# Swapping side chains on a minibinder for a bacterial DUF59 protein

The surface covered by this binder was a patchwork of loops and helical segments on a bacterial DUF59 domain-containing protein. It combined a cluster of aromatic and aliphatic side chains with exposed backbone, several charges and an acidic C-terminal tail.

Target sequence: MVTEEKVKEAVAQVIDPEIRLNVVDLGFIYGIEVEEGNVDIKMTLTTRGCPLHQLLSKQVEEVVHSIEGVKSVKVNLVWDPPWSPKMMTDSAKKFLGFRDDMMEE

Starting binder sequence: SRRRKIRRMIRLVEEAIREYARLMREIRDEVSKRRLYDVFRALEDALDDFRDDDYDPDAYAELRRSYIYVYIKMQVYKRRLRRLRRRRRRRRR

Structure prediction before any mutation:
Amino acid sequence: MVTEEKVKEAVAQVIDPEIRLNVVDLGFIYGIEVEEGNVDIKMTLTTRGCPLHQLLSKQVEEVVHSIEGVKSVKVNLVWDPPWSPKMMTDSAKKFLGFRDDMMEE
Amino acid sequence: SRRRKIRRMIRLVEEAIREYARLMREIRDEVSKRRLYDVFRALEDALDDFRDDDYDPDAYAELRRSYIYVYIKMQVYKRRLRRLRRRRRRRRR
């Protein structure tokens, strides 16, 4: 019933208000694990100093909790590996004007 | 190669420095200027530190992170600046 795909769809409703792109397209979601209605999410942001990290993690918790069959949600903010623009979807890269030569590392 | 990667990163940072100078001439709001200036200073410091040494992968990583953060902030301000330019042209009429 609760699947990683349904969780990812719900999480994609959460928008970074400064960038105006959803957190999945921005590559902020490092992992989703679902085990009998218990959901664990690994999430990052562009920098550790971002003041929005509490707001975004709470919004992720809320949208996932609203899925039928979810018993618990844990959002773990992680900083390793550091976020990189390579983690964004192609549409997010296009929106922000990133070129392929900026992604190489 | 490592040298090609380093040269490309330095060119990207230098391009960002030039673009920052153009944006600062257009921004009138003091709060926005200060926010962008602080982020840009961190990039300049990272570039200066990187140029003074033999290759240091930690210094390169810091430079790349600083550049990417500046780049994102500049794209956001460019969209805001386009809206402000349209409003200024209307007021001249």
């Amino acid at each position: 019933m609760v699947t990683e795909e349904k969780v990812k769809e719900a999480v994609a409703q959460v928008i970074d208000p400064e960038i105006r792109l959803n957190v999945v397209d921005l590559g902020f979601i490092y992992g989703i694990e679902v085990e009998e209605g218990n959901v664990d999410i690994k999430m990052t942001l562009t920098t550790r100093g971002c003041p929005l990290h509490q707001l975004l993690s709470k919004q992720v918790e809320e949208v996932v909790h609203s899925i039928e069959g979810v018993k618990s949600v844990k959002v773990n903010l992680v900083w390793d590996p550091p976020w990189s623009p390579k983690m964004m979807t192609d549409s997010a890269k296009k929106f922000l004007g990133f070129r392929d030569d900026m992604m190489e590392e | 190669s490592r040298r090609r990667k380093i040269r490309r990163m330095i060119r990207l940072v230098e391009e960002a420095i030039r673009e920052y100078a153009r944006l600062m001439r257009e921004i009138r709001d003091e709060v926005s200027k200060r926010r962008l200036y602080d982020v840009f200073r961190a990039l300049e410091d990272a570039l200066d530190d990187f140029r003074d040494d033999d290759y240091d992968p930690d210094a390169y990583a810091e430079l790349r992170r600083s550049y990417i953060y500046v780049y994102i902030k500049m794209q956001v301000y460019k969209r805001r600046l386009r809206r402000l330019r349209r409003r200024r042209r209307r007021r001249r009429r």

The 93-residue minibinder laid helix 3 across the target's hydrophobic I19, W83, P85 and F98, while helix 1 met the tail from D101 to E105. Every structure and effect on binding described here was predicted by computation, and none was measured. Each design was made from, and compared with, the best one so far, called the parent. Swapped residues always belonged to the binder.

## Y69L and R79K

Both swaps fell on helix 3, where Y69 rested against target T47 and R79 against target F95. Together they were expected to enhance affinity greatly, and this design became the parent. L69 still touched T47, while K79 kept the F95 contact and added a hydrogen bond to its backbone. Either the smaller side chain at 69 or the new bond could have helped.

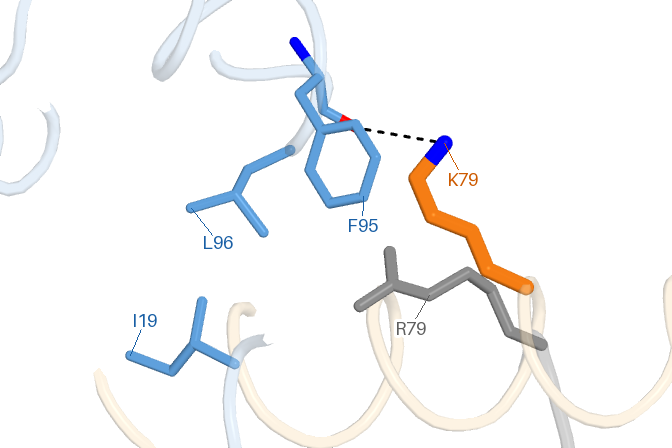
R79K is shown near target I19, F95 and L96, with the old side chain gray, the new one orange and target residues blue. Throughout, dashed lines are the polar contacts of just the one model drawn; only those that persist from model to model count as bonds in the text.

## I68R

I68, on helix 3, nestled against target W83, P85 and F98. Arginine was expected to reduce affinity sharply, and the swap was dropped. The binder could not be placed reliably, probably because a charge is costly to bury among nonpolar rings.

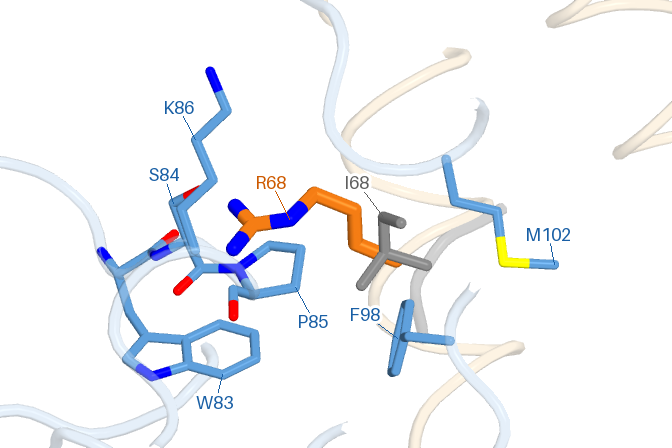
I68R is laid onto the parent's pose near target W83, P85, F98 and M102.

## E15D

On helix 1, E15 formed a salt bridge with target R99. Shortening it to aspartate was expected to reduce affinity, so the parent stood. D15 had no lasting contact, and binder R64 lost a hydrogen bond to the backbone of target M103. The charge was unchanged, which suggested that the bridge needed glutamate's reach.

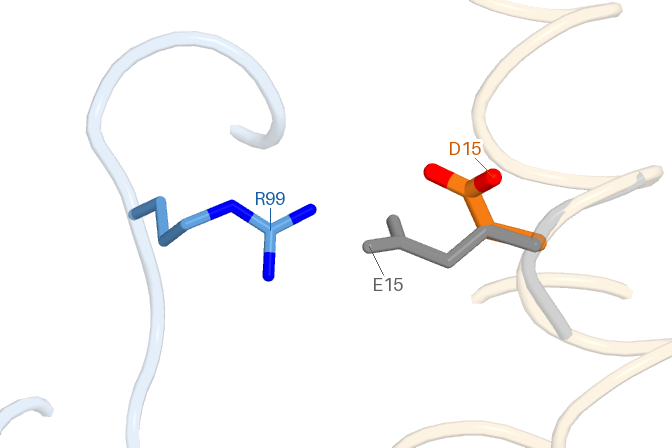
E15D is shown beside target R99.

## L12V and R64K

L12, on helix 1, touched target M102. R64, on helix 3, lay against target E105 and hydrogen-bonded to the backbone of M102, M103 and E104. A large reduction in affinity was expected, and neither swap was kept. No dependable complex emerged. Valine has less reach than leucine, and lysine fewer hydrogen-bond donors than arginine, so either could have been responsible.

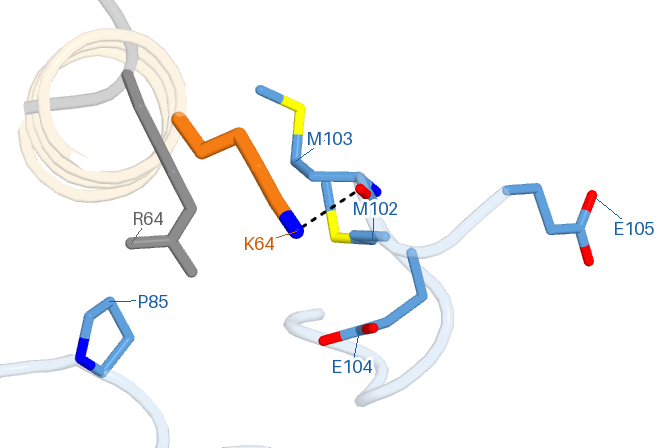
R64K appears with target P85 and M102 through E105.

## K73A and R83H

Along helix 3, K73 made a salt bridge with target E18, while R83 sat near the similarly charged target R20. The pair was expected to reduce affinity and was discarded. Neither new residue held a steady contact. Losing the bridge plausibly outweighed any relief from repulsion, although the swaps were not tested separately.

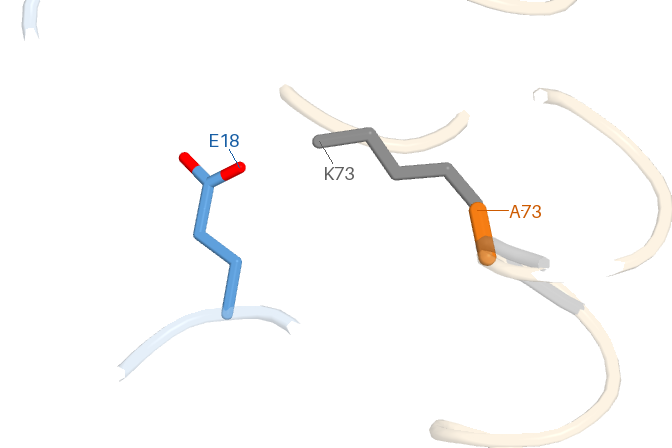
K73A is shown beside target E18.

## K79R

This swap restored the starting arginine where K79 touched target F95 and bonded to its backbone. Affinity was expected to stay about the same, and the parent kept lysine. R79 now made both contacts too. The two residues seemed interchangeable, pointing to Y69L as the source of the earlier gain.

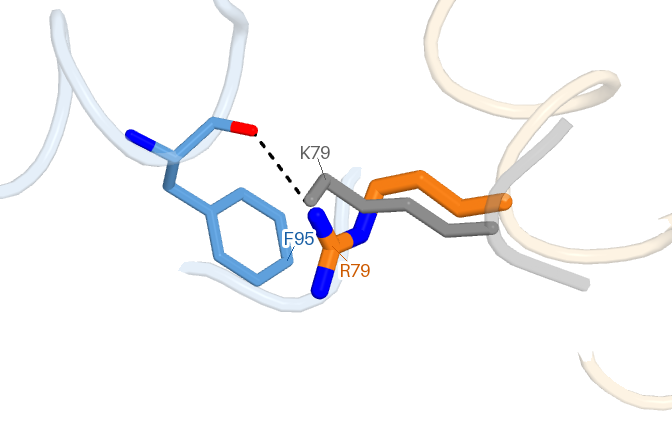
K79R is shown with target F95.

## R8Q and L69F

R8, on helix 1, lay against target D101 and E104, hydrogen-bonded to their backbones and formed a salt bridge with E104. L69 touched target T47. These swaps were expected to reduce affinity severely, leaving the parent in place. The binding arrangement became uncertain, which could have reflected the lost charge, the return of an aromatic ring at 69, or both.

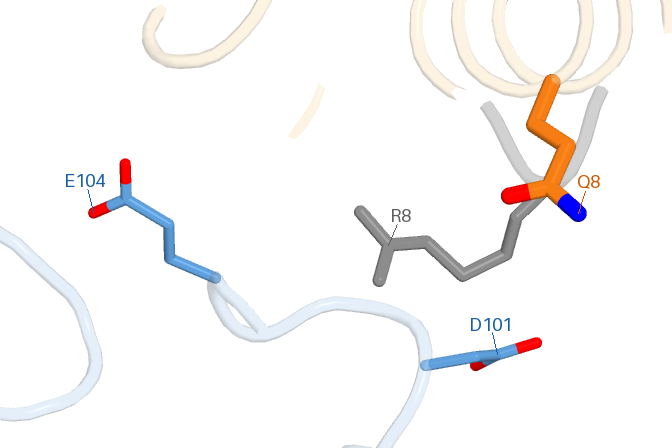
R8Q appears beside target D101 and E104.

## I68F

Phenylalanine replaced the isoleucine that met target W83, P85 and F98. Little change in affinity was expected, and I68 stayed. F68 kept P85 and F98 but traded W83 for M102. Set beside the arginine result, this suggested that the position needed nonpolar character more than one exact shape.

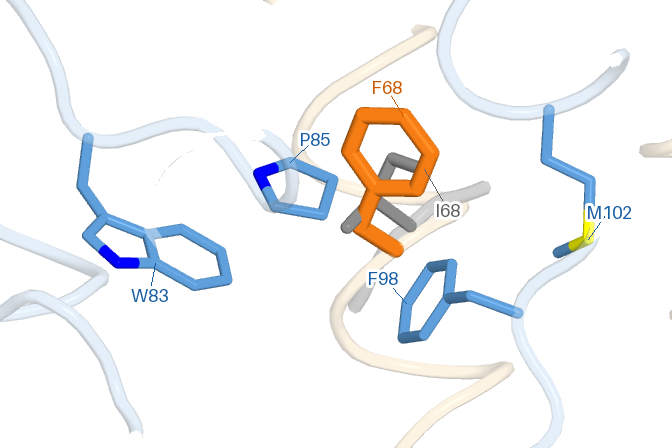
I68F is shown among target W83, P85, F98 and M102.

## I72M

I72, one turn along helix 3, fitted against target I19, W83 and F98. Methionine was expected to reduce affinity and was not adopted. It touched the same residues, but binder Y71 lost a hydrogen bond to the backbone of target L96, and binder R83 no longer sat near target R20. The longer, flexible side chain may have shifted the helix.

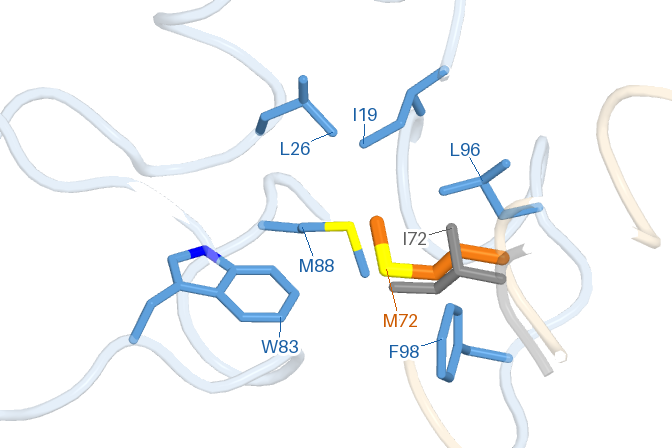
I72M is shown with target residues including I19, W83 and F98.

## K5N

K5, near the start of helix 1, only grazed target E105. Asparagine was expected to reduce affinity greatly, so lysine remained. No reliable placement was found, and so faint a contact did not explain the loss. Longer-range attraction to the acidic tail, or asparagine's weaker tendency to form helices, might have mattered.

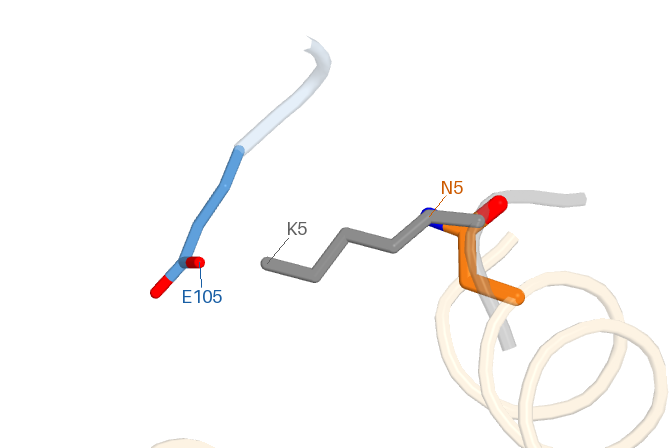
K5N appears near target E105.

## V76R

V76, on helix 3, leaned on target I19. With arginine there, expected affinity fell steeply, and the parent was retained. The complex had no well-defined arrangement. Although the acidic target E18 was nearby, a long, charged side chain probably could not fit the space that valine occupied.

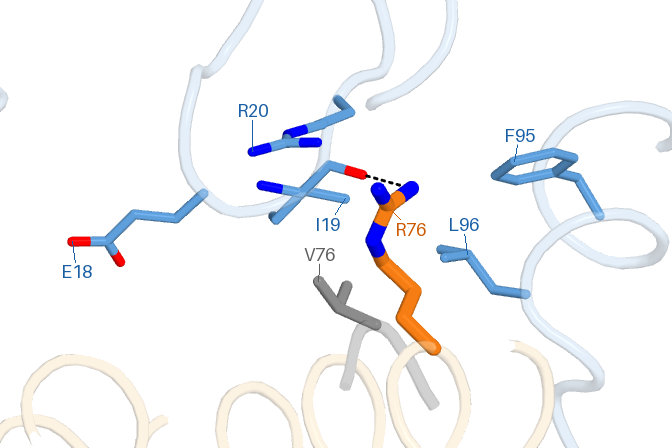
V76R is shown among target E18, I19, R20, F95 and L96.

## Q75Y

The neighboring Q75 made only glancing contact with target L96. Tyrosine was expected to reduce affinity markedly and was set aside. The binder's position became uncertain. The original contact offered little explanation, though a rigid ring may have crowded the target.

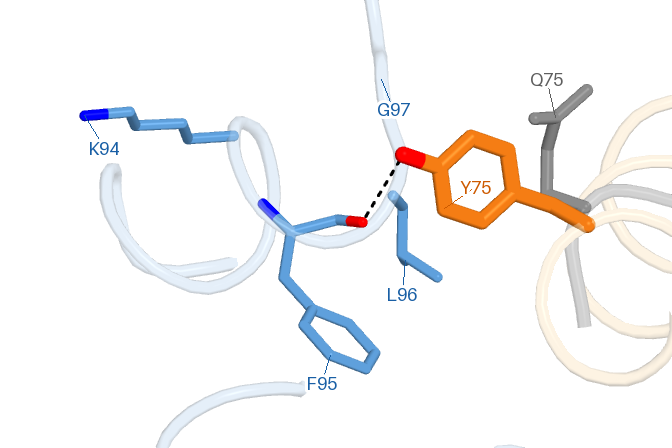
Q75Y is shown beside target K94, F95, L96 and G97.

## R8Q

This time the arginine that engaged target D101 and E104 was swapped alone. A large reduction in affinity was again expected, and R8 stayed. Glutamine gave no trustworthy complex, probably because it lacked the charge and reach to hold the acidic tail. R8Q was therefore enough to account for the earlier paired loss, leaving the effect of L69F unknown.

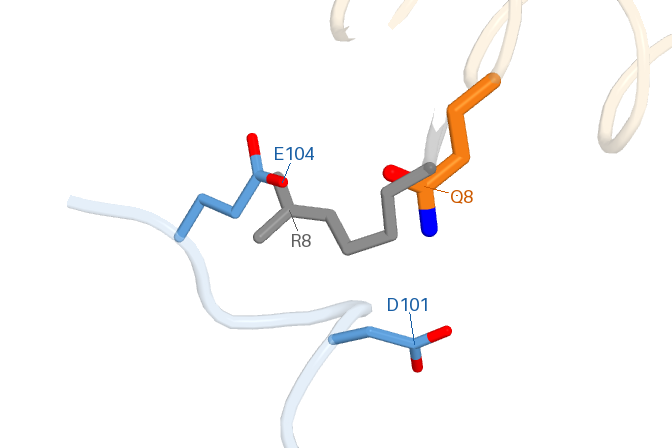
R8Q is shown with target D101 and E104.

## L69A

L69, which rested on target T47, was trimmed to alanine. The swap was expected to enhance affinity, and this design became the parent. A69 made no persistent target contact, so contacts alone did not explain the gain. The progression from tyrosine to leucine to alanine suggested that bulk here hindered seating, and alanine's preference for helices may also have helped.

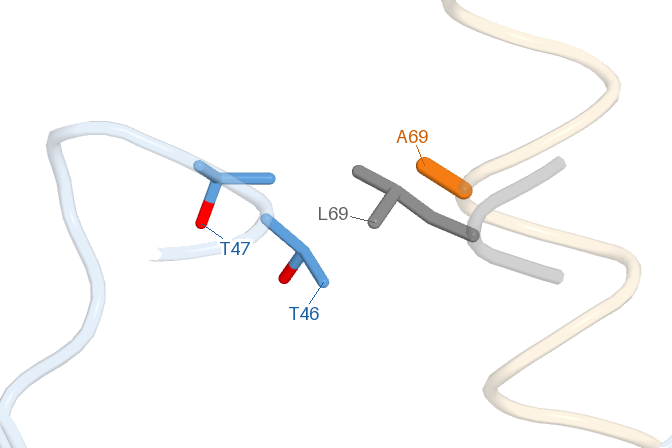
L69A appears near target T46 and T47.

## R64Y

In this parent, R64 touched target E105 and hydrogen-bonded to the backbone of M102 and M103. Tyrosine was expected to enhance affinity strongly and was carried forward. Y64 kept the M102 backbone bond and settled against target P85 and E104.

Elsewhere, binder Y60 gained contact and a hydrogen bond with target E104, and binder L12 reached target D101, while binder Y71 stopped packing against target G97. A ring with a polar tip apparently offered both packing and hydrogen bonding, and may have helped the tail lie more snugly along the binder.

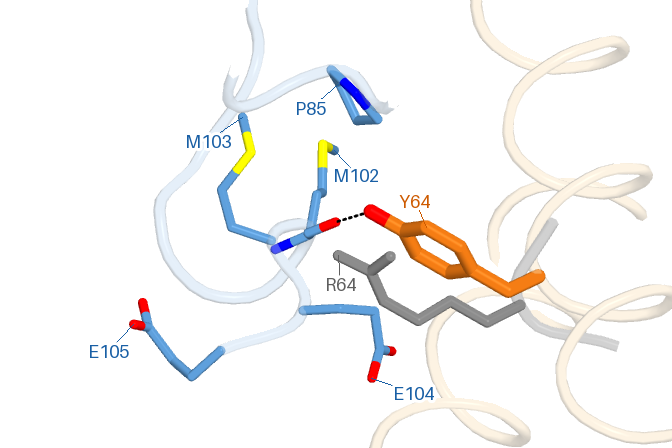
R64Y is shown with target P85 and M102 through E105.

## V76N

V76, now touching both target E18 and I19, was changed to asparagine. This was expected to reduce affinity heavily, and valine was kept. No dependable binding geometry was found. Since asparagine is close to valine in size, crowding alone seemed unlikely to explain both swaps here. Each had put a polar group beside the nonpolar I19.

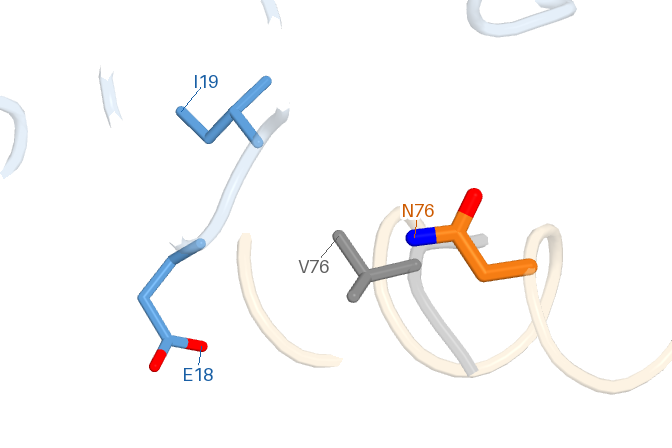
V76N is shown beside target E18 and I19.

## I72L

Leucine replaced its isomer at the contact with target I19, W83 and F98. Expected affinity dropped sharply, so the parent stood. The binder could not be positioned with confidence. With methionine also disfavored, the site appeared to need isoleucine's particular shape, branched close to the backbone, as well as its hydrophobicity.

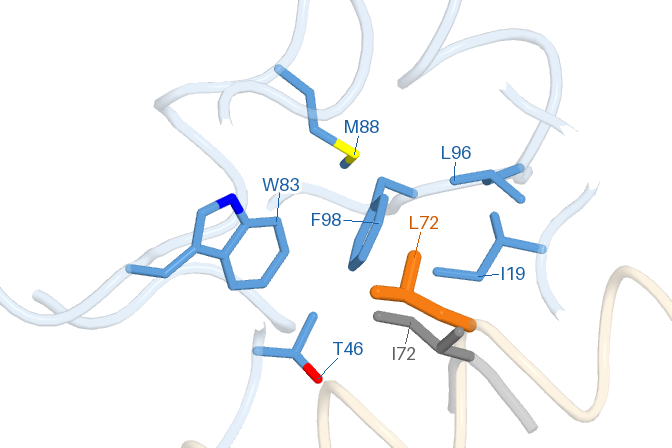
I72L appears among target residues including I19, W83, L96 and F98.

## Y64L

Y64 lay against target P85 and E104 and bonded to the backbone of M102. Leucine was expected to reduce affinity greatly and was rejected. No reliable complex was obtained. Both arginine and tyrosine could donate a side-chain hydrogen bond to the tail, so leucine's shorter, wholly nonpolar side chain probably left that need unmet.

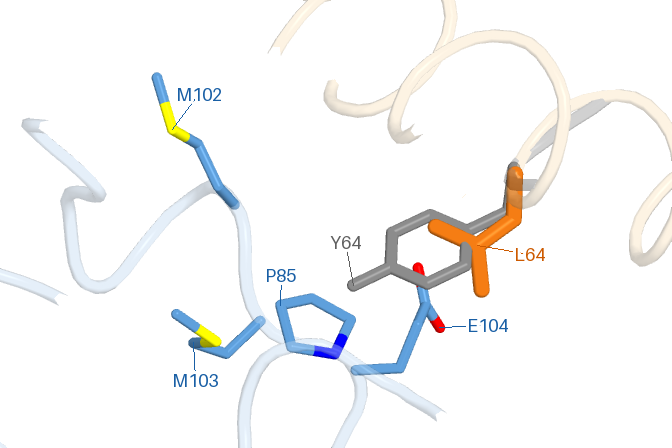
Y64L is laid onto the parent's pose near target P85, M102, M103 and E104.

## The resulting design and the target's preferences

The best design overall came from the R64Y step. It differed from the start by R64Y, Y69A and R79K, which together were expected to enhance affinity greatly.

Final binder sequence: SRRRKIRRMIRLVEEAIREYARLMREIRDEVSKRRLYDVFRALEDALDDFRDDDYDPDAYAELYRSYIAVYIKMQVYKKRLRRLRRRRRRRRR

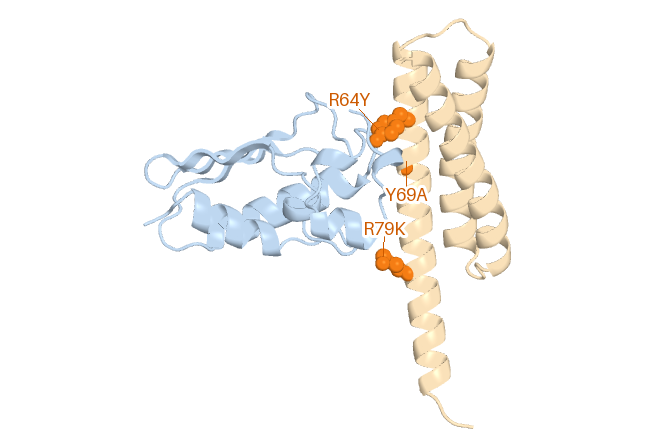
The whole final complex is shown with the target pale blue, the binder pale orange and side chains that differ from the start as orange spheres.

The predictions favored a nonpolar strip on binder helix 3 facing target I19, W83, P85 and F98. It called for isoleucine or phenylalanine at 68, isoleucine at 72 and valine at 76, with a small residue alongside at 69. Binder Y71 and either lysine or arginine at 79 added hydrogen bonds to the target backbone.

At the target's tail, the predictions favored tyrosine at binder position 64, supported by Y60 and L12, with arginine at 8 and lysine at 5. They also favored keeping binder E15 paired with target R99 and, less certainly, binder K73 with target E18. The swaps to avoid were those that put charge at 68 or polarity at 76, reshaped 72, placed tyrosine at 69 or 75, removed the hydrogen-bond donor at 64, or shortened or neutralized the charged side chains at 5, 8 and 15.